# Designing a binder against an HPr family phosphocarrier protein: a mutation-by-mutation study

Target, HPr family phosphocarrier protein from Atopobiaceae: MAEKSFQYMVTDAAGLHARPASDLSKFAKSLGSKVTLVKGDKRVDAKSVLMIMAAGVSQGNTVTFEVSGDDAEREAAELEEFCKQNL

Starting binder, a 93-residue miniprotein: SNFIILTKNDIKRLVREYIENGPDPDDEDDIREFIKDILDFLEAIKNGESEEPKLSMPPSDVRKLIKLLRKILDAGEPSFDGLYKLIDFIDRL

The two are predicted to dock like this:
């Protein structure tokens, strides 16, 4: 089981509100790895729109994505690119 | 510790934010997945399987919400109307 993490500063003016949260959840669901969104002490399932929204991420906040699975290194890189293009 | 604890009012607030700022009201697949995400969370709470977040809500109310969400999904109405029904139901708890 591999693990890979990276940090990302959210630039979308609305942070991770419902639309960006939905886009993130959809992309994360396409990955085979477990994806955890970490903001401060909060750790939520990034495959759940409800949980992403509950994390309370605003524009300018930096979050950590933790990716765990057999393809974690590749999928973390794909997720990081998704964040740069969409969040 | 620093666990997230949600209340029924938190769930209501998040549902409203989804309605106001979320996907197109005609995007049934997106709305269906959101409803499933809520249902999955409530079922995990009911079964004692949620590590975080936790929910400050009587078990009987959790079961009532699960039943409502299942009916919304089974009726094939993953719509904002279904989400408003959820909000109204929470207001009456």
């Amino acid at each position: 089981m591999a693990e890979k993490s990276f940090q990302y500063m959210v630039t979308d003016a609305a942070g991770l509100h419902a639309r960006p949260a939905s886009d993130l959840s959809k992309f994360a669901k396409s990955l085979g790895s477990k994806v955890t969104l970490v903001k401060g002490d909060k750790r939520v399932d990034a495959k759940s729109v409800l949980m992403i929204m509950a994390a309370g991420v605003s524009q300018g906040n930096t979050v950590t994505f933790e990716v765990s699975g057999d393809d974690a290194e590749r999928e973390a890189a794909e997720l990081e690119e998704f964040c740069k293009q969409n969040l | 510790s620093n666990f997230i604890i949600l209340t029924k009012n938190d769930i209501k607030r998040l549902v409203r934010e989804y309605i106001e700022n979320g996907p197109d009201p005609d995007d049934e697949d997106d709305i269906r997945e959101f409803i499933k995400d809520i249902l999955d969370f409530l079922e995990a709470i009911k079964n004692g399987e949620s590590e975080e977040p936790k929910l400050s809500m009587p078990p009987s109310d959790v079961r009532k919400l699960i039943k409502l969400l299942r009916k919304i999904l089974d009726a094939g109405e993953p719509s904002f109307d279904g989400l408003y029904k959820l909000i109204d139901f929470i207001d009456r708890l």

Every structure and every verdict on binding below comes from computation; nothing here has been measured in the laboratory.

## Glu33 to Asp with Asp37 to Ser

The first candidate changes two acidic residues on the binder's helix 2. Glu33 forms a salt bridge with the target's Lys29. Asp37 also pairs with Lys29, packs against the target's Ser48, and hydrogen-bonds through its side chain to the backbone of the target's Val49.

Computed scoring of Glu33 to Asp plus Asp37 to Ser against the target places the pair above the running best, which at this point is the starting binder. Both mutations are carried forward.

In the model, Asp33 keeps the salt bridge with Lys29. Ser37 gives up its own, but packs on the target's Ser48 and Leu50 and hydrogen-bonds to the backbone of Leu50. A likely reason is that one acid is enough for Lys29, while a small, uncharged side chain suits the neighbouring surface. The two mutations are not separated, so neither earns the credit alone.

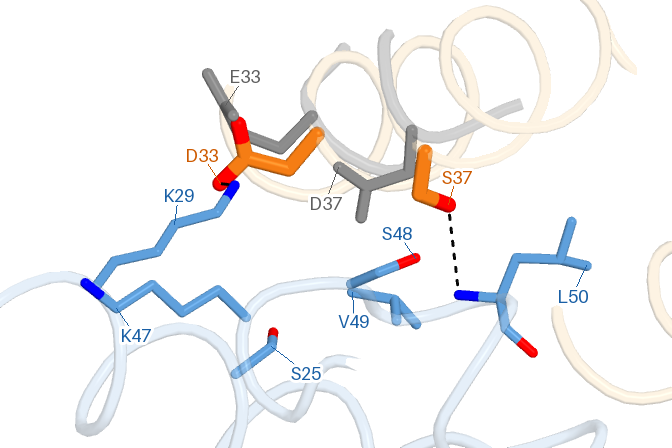
Glu33 to Asp and Asp37 to Ser on the binder, old side chains in gray and new ones in orange, with target residues including Lys29, Ser48, Val49 and Leu50 in blue. These views use one predicted model apiece and draw its polar contacts as dashes; the text counts only contacts that most of the models share.

## Glu17 to Ser with Ile38 to Pro

Glu17 sits on the binder's helix 1, where it hydrogen-bonds to the target's His17 and packs on His17 and Met53. Ile38, on helix 2, packs on the target's Leu50. This candidate replaces both.

The double substitution is predicted to reduce affinity for the target, and by a large margin. The running best stays as it was.

Ser17 is left with only slight contact to the target's Ala18 and Met53. Pro38 still reaches Leu50, but the binder's Phe41 and Ser37 lose contacts with that same residue. Serine is probably too short to replace glutamate's contacts, and proline is a poor fit for the middle of a helix. Which change does more harm cannot be told from the pair.

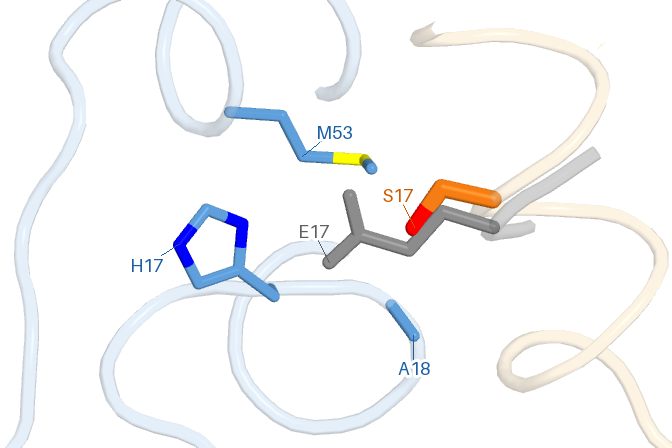
Glu17 to Ser on the binder, with the target's His17, Ala18 and Met53.

## Ser37 to Tyr

This candidate returns to position 37 on helix 2 with a single mutation. In the running best, Ser37 packs on the target's Ser48 and Leu50 and hydrogen-bonds to the backbone of Leu50.

Introduced into this binder, Ser37 to Tyr is predicted to be a severe setback for binding, and it is not kept.

The modelling does not settle on a trustworthy arrangement of the complex, so there are no new contacts to read. Size offers a plausible explanation: tyrosine is far bulkier than serine, and the serine lies close against the target.

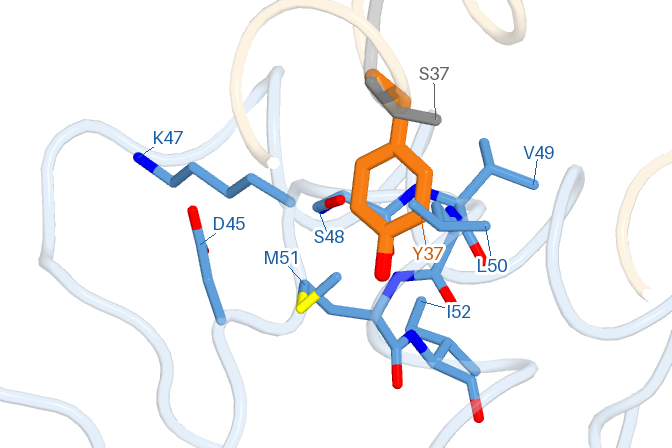
Ser37 to Tyr, with the variant laid onto the earlier design's pose, near target residues including Ser48, Val49 and Leu50.

## Asp33 to Glu with Ser37 to Thr

Here Asp33, which holds the salt bridge with the target's Lys29, goes back to the starting glutamate. At the same time Ser37, with its contacts to the target's Ser48 and Leu50, becomes threonine.

Computed scoring of Asp33 to Glu plus Ser37 to Thr places the candidate far below the running best, so Asp33 and Ser37 remain.

Again the model gives no reliable placement of the binder, and the contacts cannot explain the result. The size of the drop is surprising, because both changes are chemically modest and Glu33 does form the Lys29 salt bridge in the starting design. The pair does not show which mutation is responsible.

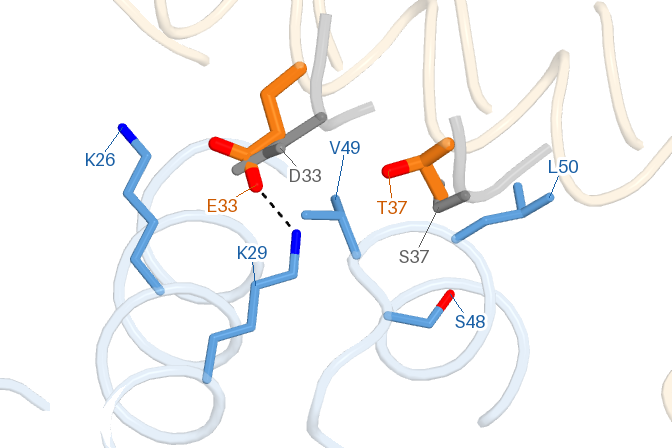
Asp33 to Glu and Ser37 to Thr on the binder, near target residues including Lys29, Ser48 and Leu50.

## Tyr18 to Phe with Asp30 to Ala

Tyr18, on helix 1, makes only marginal contact with the target's Met53. Asp30, on helix 2, looks busier: it hydrogen-bonds to the target's Ser22 and both packs on and forms a salt bridge with Lys26. This candidate removes the hydroxyl from the first and the charge from the second.

The Tyr18 to Phe and Asp30 to Ala substitutions together are predicted to enhance affinity for the target. Both join the running best.

Phe18 now packs on the target's Val49 and Met53, and the binder's Phe34 also gains contact with Met53. Ala30 keeps just a trace of contact with Ser22. Losing a polar group next to nonpolar Val49 and Met53 probably helps. The lost salt bridge evidently does not outweigh the gains, though the separate effect of Ala30 stays unknown.

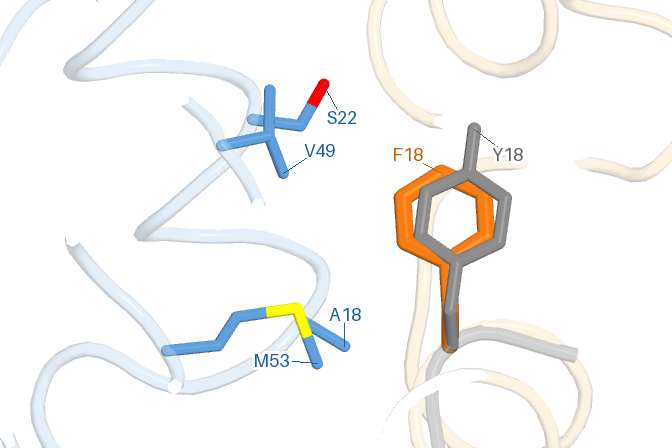
Tyr18 to Phe on the binder, with the target's Ala18, Ser22, Val49 and Met53.

## Leu14 to Val with Phe34 to Ile

Both mutations trim hydrophobic side chains. Leu14, on helix 1, packs on the target's Leu50, Met53 and Ala54. Phe34, on helix 2, packs on the target's Val49 and Met53.

Introduced into this binder, Leu14 to Val with Phe34 to Ile is a predicted setback for binding. Leu14 and Phe34 stay.

Val14 no longer reaches Ala54. Ile34 contacts Val49 and Leu50 but not Met53, and the binder's Ser37 loses its packing on Ser48 and Leu50. The likely reason is reduced nonpolar contact from smaller side chains, with the share due to each position unresolved.

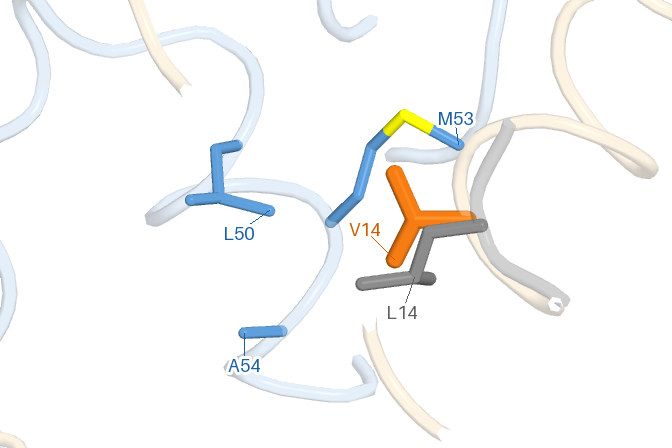
Leu14 to Val on the binder, with the target's Leu50, Met53 and Ala54.

## Ser1 to Asn with Phe41 to Trp

Ser1 lies in the loop at the binder's start and has no steady contact with the target. Phe41, on helix 2, packs on the target's Leu50 and Met51. The candidate enlarges both side chains.

Computed scoring of Ser1 to Asn plus Phe41 to Trp places the pair below the running best, and neither mutation is kept.

Asn1 only grazes the target's Asp41, while Trp41 packs on the same Leu50 and Met51 as before. The listed contacts therefore do not explain the loss. The larger tryptophan may fit less comfortably, but that is a guess, and Asn1 is not ruled out.

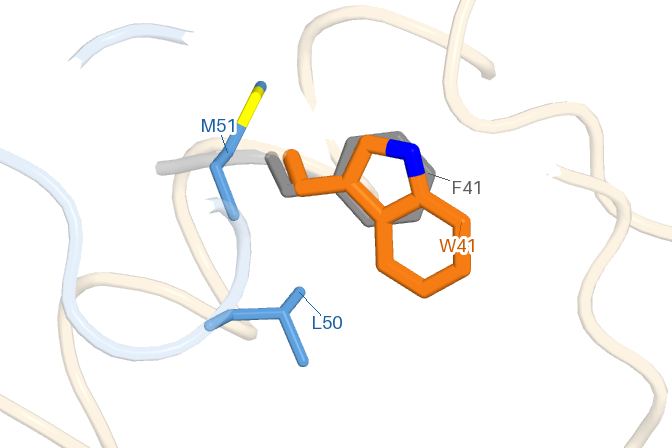
Phe41 to Trp on the binder, with the target's Leu50 and Met51.

## Ile72 to Leu

Ile72 is on the binder's helix 3 and makes no steady contact with the target. The mutation swaps it for another nonpolar residue of the same size.

The Ile72 to Leu substitution is predicted to be neutral with respect to affinity for the target. The running best keeps Ile72.

Leu72 has no steady target contact either. A conservative change away from the interface would be expected to matter little.

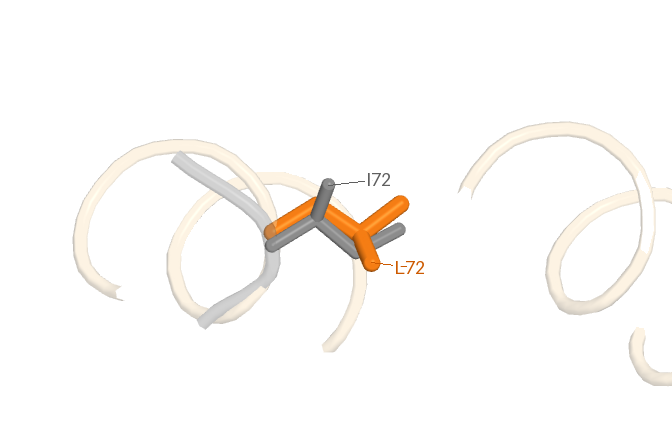
Ile72 to Leu on the binder, with no target residue close enough to be drawn.

## Leu14 to Val with Phe18 to Tyr

This candidate shortens Leu14 again and puts the hydroxyl back at position 18. In the running best, Leu14 packs on the target's Leu50, Met53 and Ala54, and Phe18 packs on Val49 and Met53.

Introduced into this binder, Leu14 to Val with Phe18 to Tyr is predicted to be a large setback for binding, so both original residues are retained.

Val14 loses Ala54 once more. Tyr18 loses its packing on Val49 and is left with faint contact to Ser22 and Met53. Both changes weaken nonpolar contact, which may account for the drop, but the pair does not divide the blame.

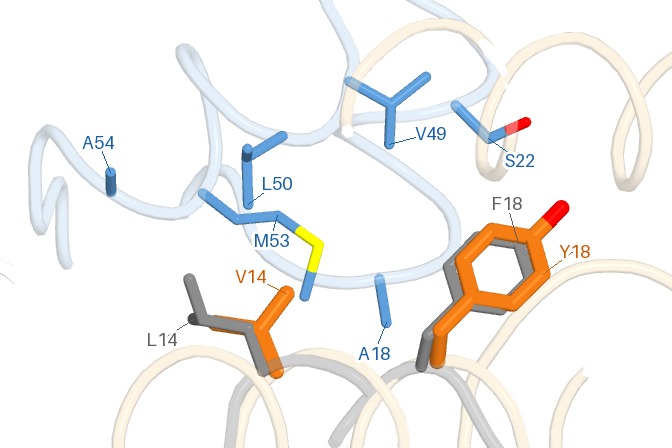
Leu14 to Val and Phe18 to Tyr on the binder, near target residues including Val49, Leu50, Met53 and Ala54.

## Pro53 to Ala

Pro53 sits on the binder's strand 2 and packs on the target's Met51. Alanine is smaller and lacks proline's ring. This is a single mutation, so the outcome belongs to it.

Computed scoring of Pro53 to Ala against the target places it above the running best, and Ala53 is carried forward.

Ala53 itself now hardly meets Met51. The gain appears next door: the binder's Glu52 packs on the target's Val44 and hydrogen-bonds to the backbone of Asp45, despite sitting near that residue's like charge. The smaller residue may simply leave Glu52 freer to approach.

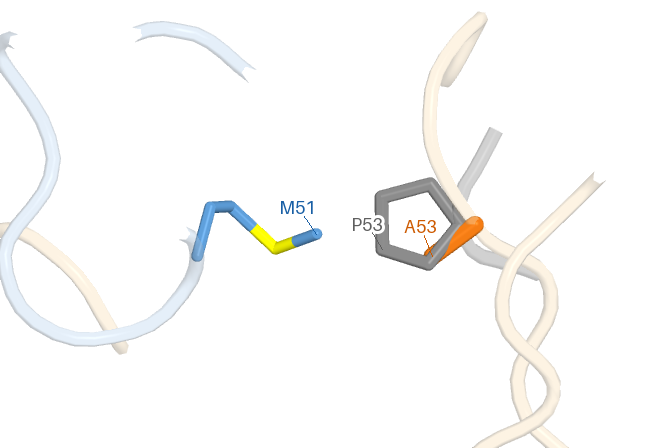
Pro53 to Ala on the binder, with the target's Met51.

## Asp29 to Glu with Asp74 to Gly

Asp29 is on helix 2 and Asp74 on helix 3. Neither has steady contact with the target in the running best.

The Asp29 to Glu and Asp74 to Gly substitutions are predicted to be neutral with respect to affinity for the target. Neither is adopted.

The new residues make no steady contact either. Elsewhere, the binder's Glu17 loses its contacts with the target's His17, while Asn2 gains a backbone-to-backbone hydrogen bond with Asp41. These shifts may offset each other.

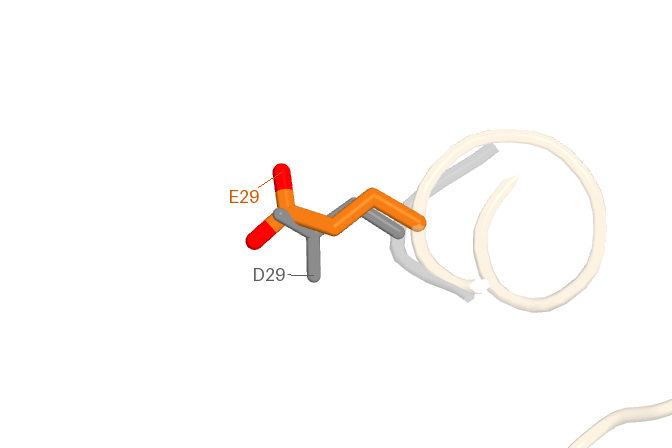
Asp29 to Glu on the binder, with no target residue close enough to be drawn.

## Asp29 to Glu with Gly82 to Ala

The same change at position 29 is now paired with Gly82 to Ala on helix 4. Neither original residue has steady contact with the target.

Introduced into this binder, Asp29 to Glu with Gly82 to Ala is a predicted neutral change for binding, and the running best is unchanged.

Glu29 now forms a salt bridge with the target's Lys26, while Ala82 touches nothing on the target. The opposite charges fit, yet the extra pairing brings no visible benefit.

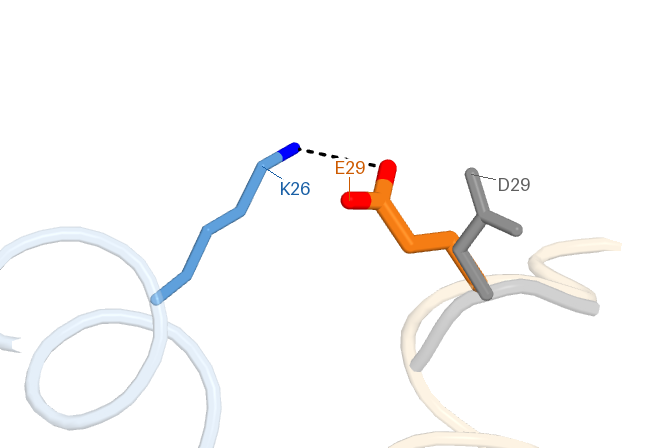
Asp29 to Glu on the binder, with the target's Lys26.

## Asp29 to Glu

This candidate tests the helix 2 mutation by itself. Asp29 has no steady target contact to lose.

Computed scoring of Asp29 to Glu against the target places it level with the running best, which keeps Asp29.

Glu29 makes only fleeting contact with the target's Lys26. Both residues are acidic, so the mutation preserves charge and adds only a little length.

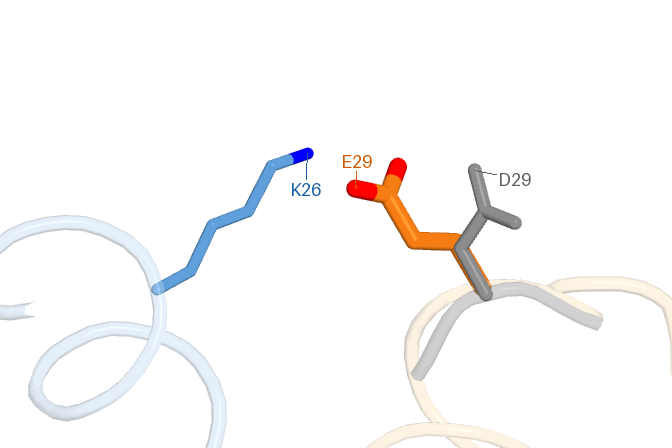
Asp29 to Glu as a single mutation on the binder, with the target's Lys26.

## Ile38 to Met

Ile38, on helix 2, packs on the target's Leu50. Methionine is also nonpolar but more flexible.

The Ile38 to Met substitution is predicted to be neutral with respect to affinity for the target, and Ile38 stays.

Met38 still packs on Leu50. The binder's Ser37 loses its packing there, while Asn2 gains a backbone-to-backbone hydrogen bond with the target's Asp41. One nonpolar side chain probably stands in adequately for the other.

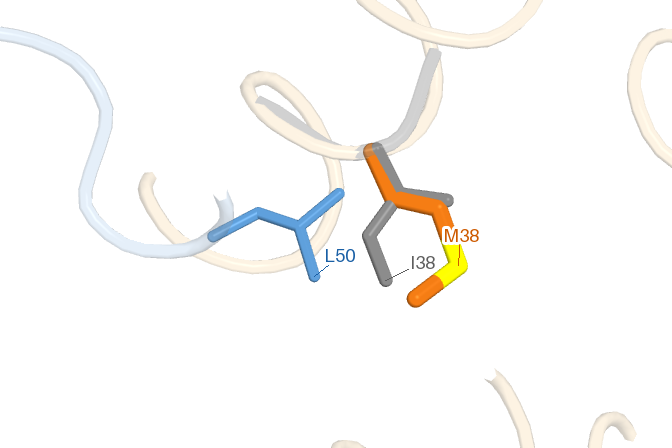
Ile38 to Met on the binder, with the target's Leu50.

## Pro23 to Ser with Ile38 to Met

Pro23, in the loop between helices 1 and 2, packs on the target's Arg19 and Ser22. It becomes serine here, alongside the Ile38 to Met change at the Leu50 contact.

Introduced into this binder, Pro23 to Ser with Ile38 to Met is a predicted neutral change for binding. Neither is carried forward.

Ser23 has only weak contact with the target's Ala18 and Arg19, and Glu17 loses its packing on His17 and Met53. Met38 keeps Leu50. Since Met38 alone is also neutral, Pro23's packing seems to contribute little in this setting.

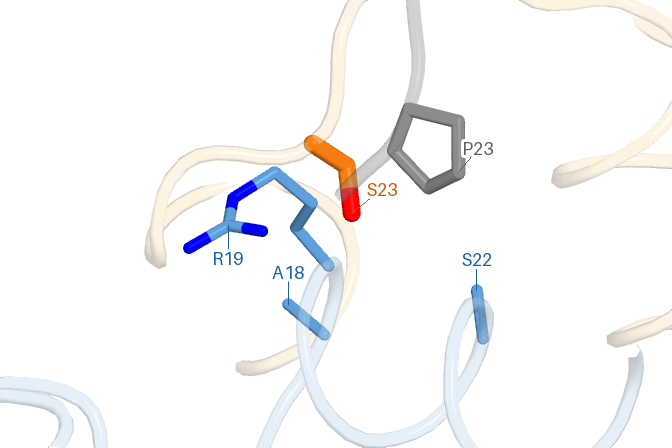
Pro23 to Ser on the binder, with the target's Ala18, Arg19 and Ser22.

## Ala30 to His

Ala30, on helix 2, makes slight contact with the target's Ser22. Histidine brings a larger, polar, aromatic side chain to the same spot.

The Ala30 to His substitution is predicted to reduce affinity for the target, so Ala30 stays.

His30 packs on the target's Ser22 and Lys26 and hydrogen-bonds to Asp23, and the binder's Asp33 gains a salt bridge with Lys26. The contacts thus increase while the prediction worsens, and they do not explain why. Counting interactions is not enough to judge a mutation.

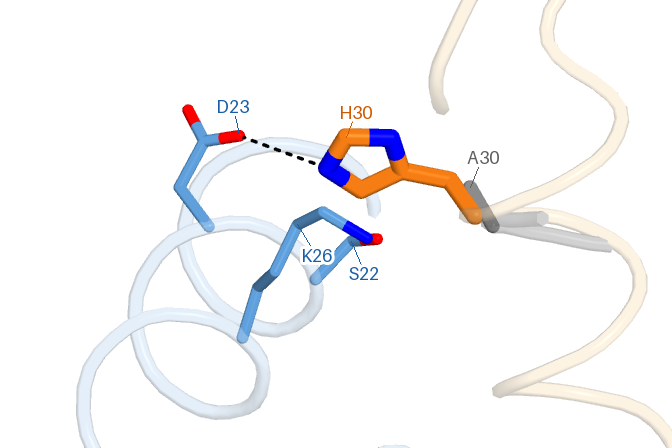
Ala30 to His on the binder, with the target's Ser22, Asp23 and Lys26.

## The best design and what this target wants

The overall best design carries Tyr18 to Phe, Asp30 to Ala, Glu33 to Asp, Asp37 to Ser and Pro53 to Ala, and is predicted to bind far better than the starting binder.

Final binder: SNFIILTKNDIKRLVREFIENGPDPDDEDAIRDFIKSILDFLEAIKNGESEEAKLSMPPSDVRKLIKLLRKILDAGEPSFDGLYKLIDFIDRL

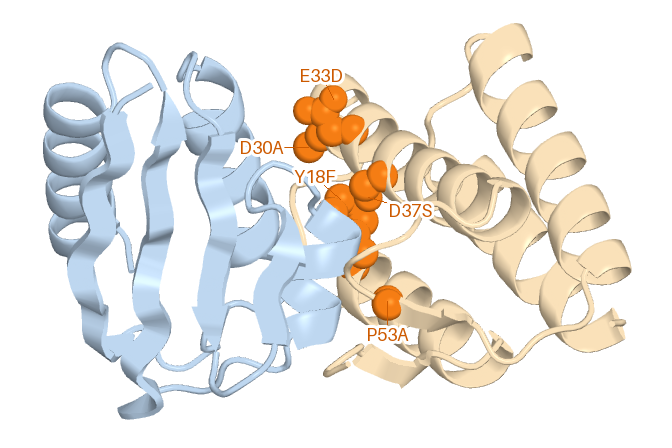
The whole final complex, target in pale blue and binder in pale orange, with the side chains that differ from the start as orange spheres.

The predictions favor a nonpolar core facing the target's Val49, Leu50, Met51, Met53 and Ala54. Binder positions 14, 18, 34, 38 and 41 supply it. Leucine at 14 and phenylalanine at 18, 34 and 41 belong to the best design; the alternatives tried there do worse, though always in pairs. Position 38 accepts isoleucine or methionine, while proline appears only in a pair that fails badly.

Around that core, polar groups need to be well placed. An acid at 33 suits the target's Lys29, and glutamate at 17 can meet His17. Serine at 37 fits beside Ser48 and Leu50; tyrosine there is strongly disfavored, and threonine is doubtful because it was tried only together with Asp33 to Glu. At 53, alanine is favored over proline, with Glu52 reaching Val44 and Asp45.

At position 30, small alanine is favored over histidine, whereas its advantage over aspartate is not isolated. Extra charge toward Lys26 from position 29 brings no predicted gain. The habits to avoid are trimming the nonpolar core, crowding position 37, and assuming that every added contact improves binding.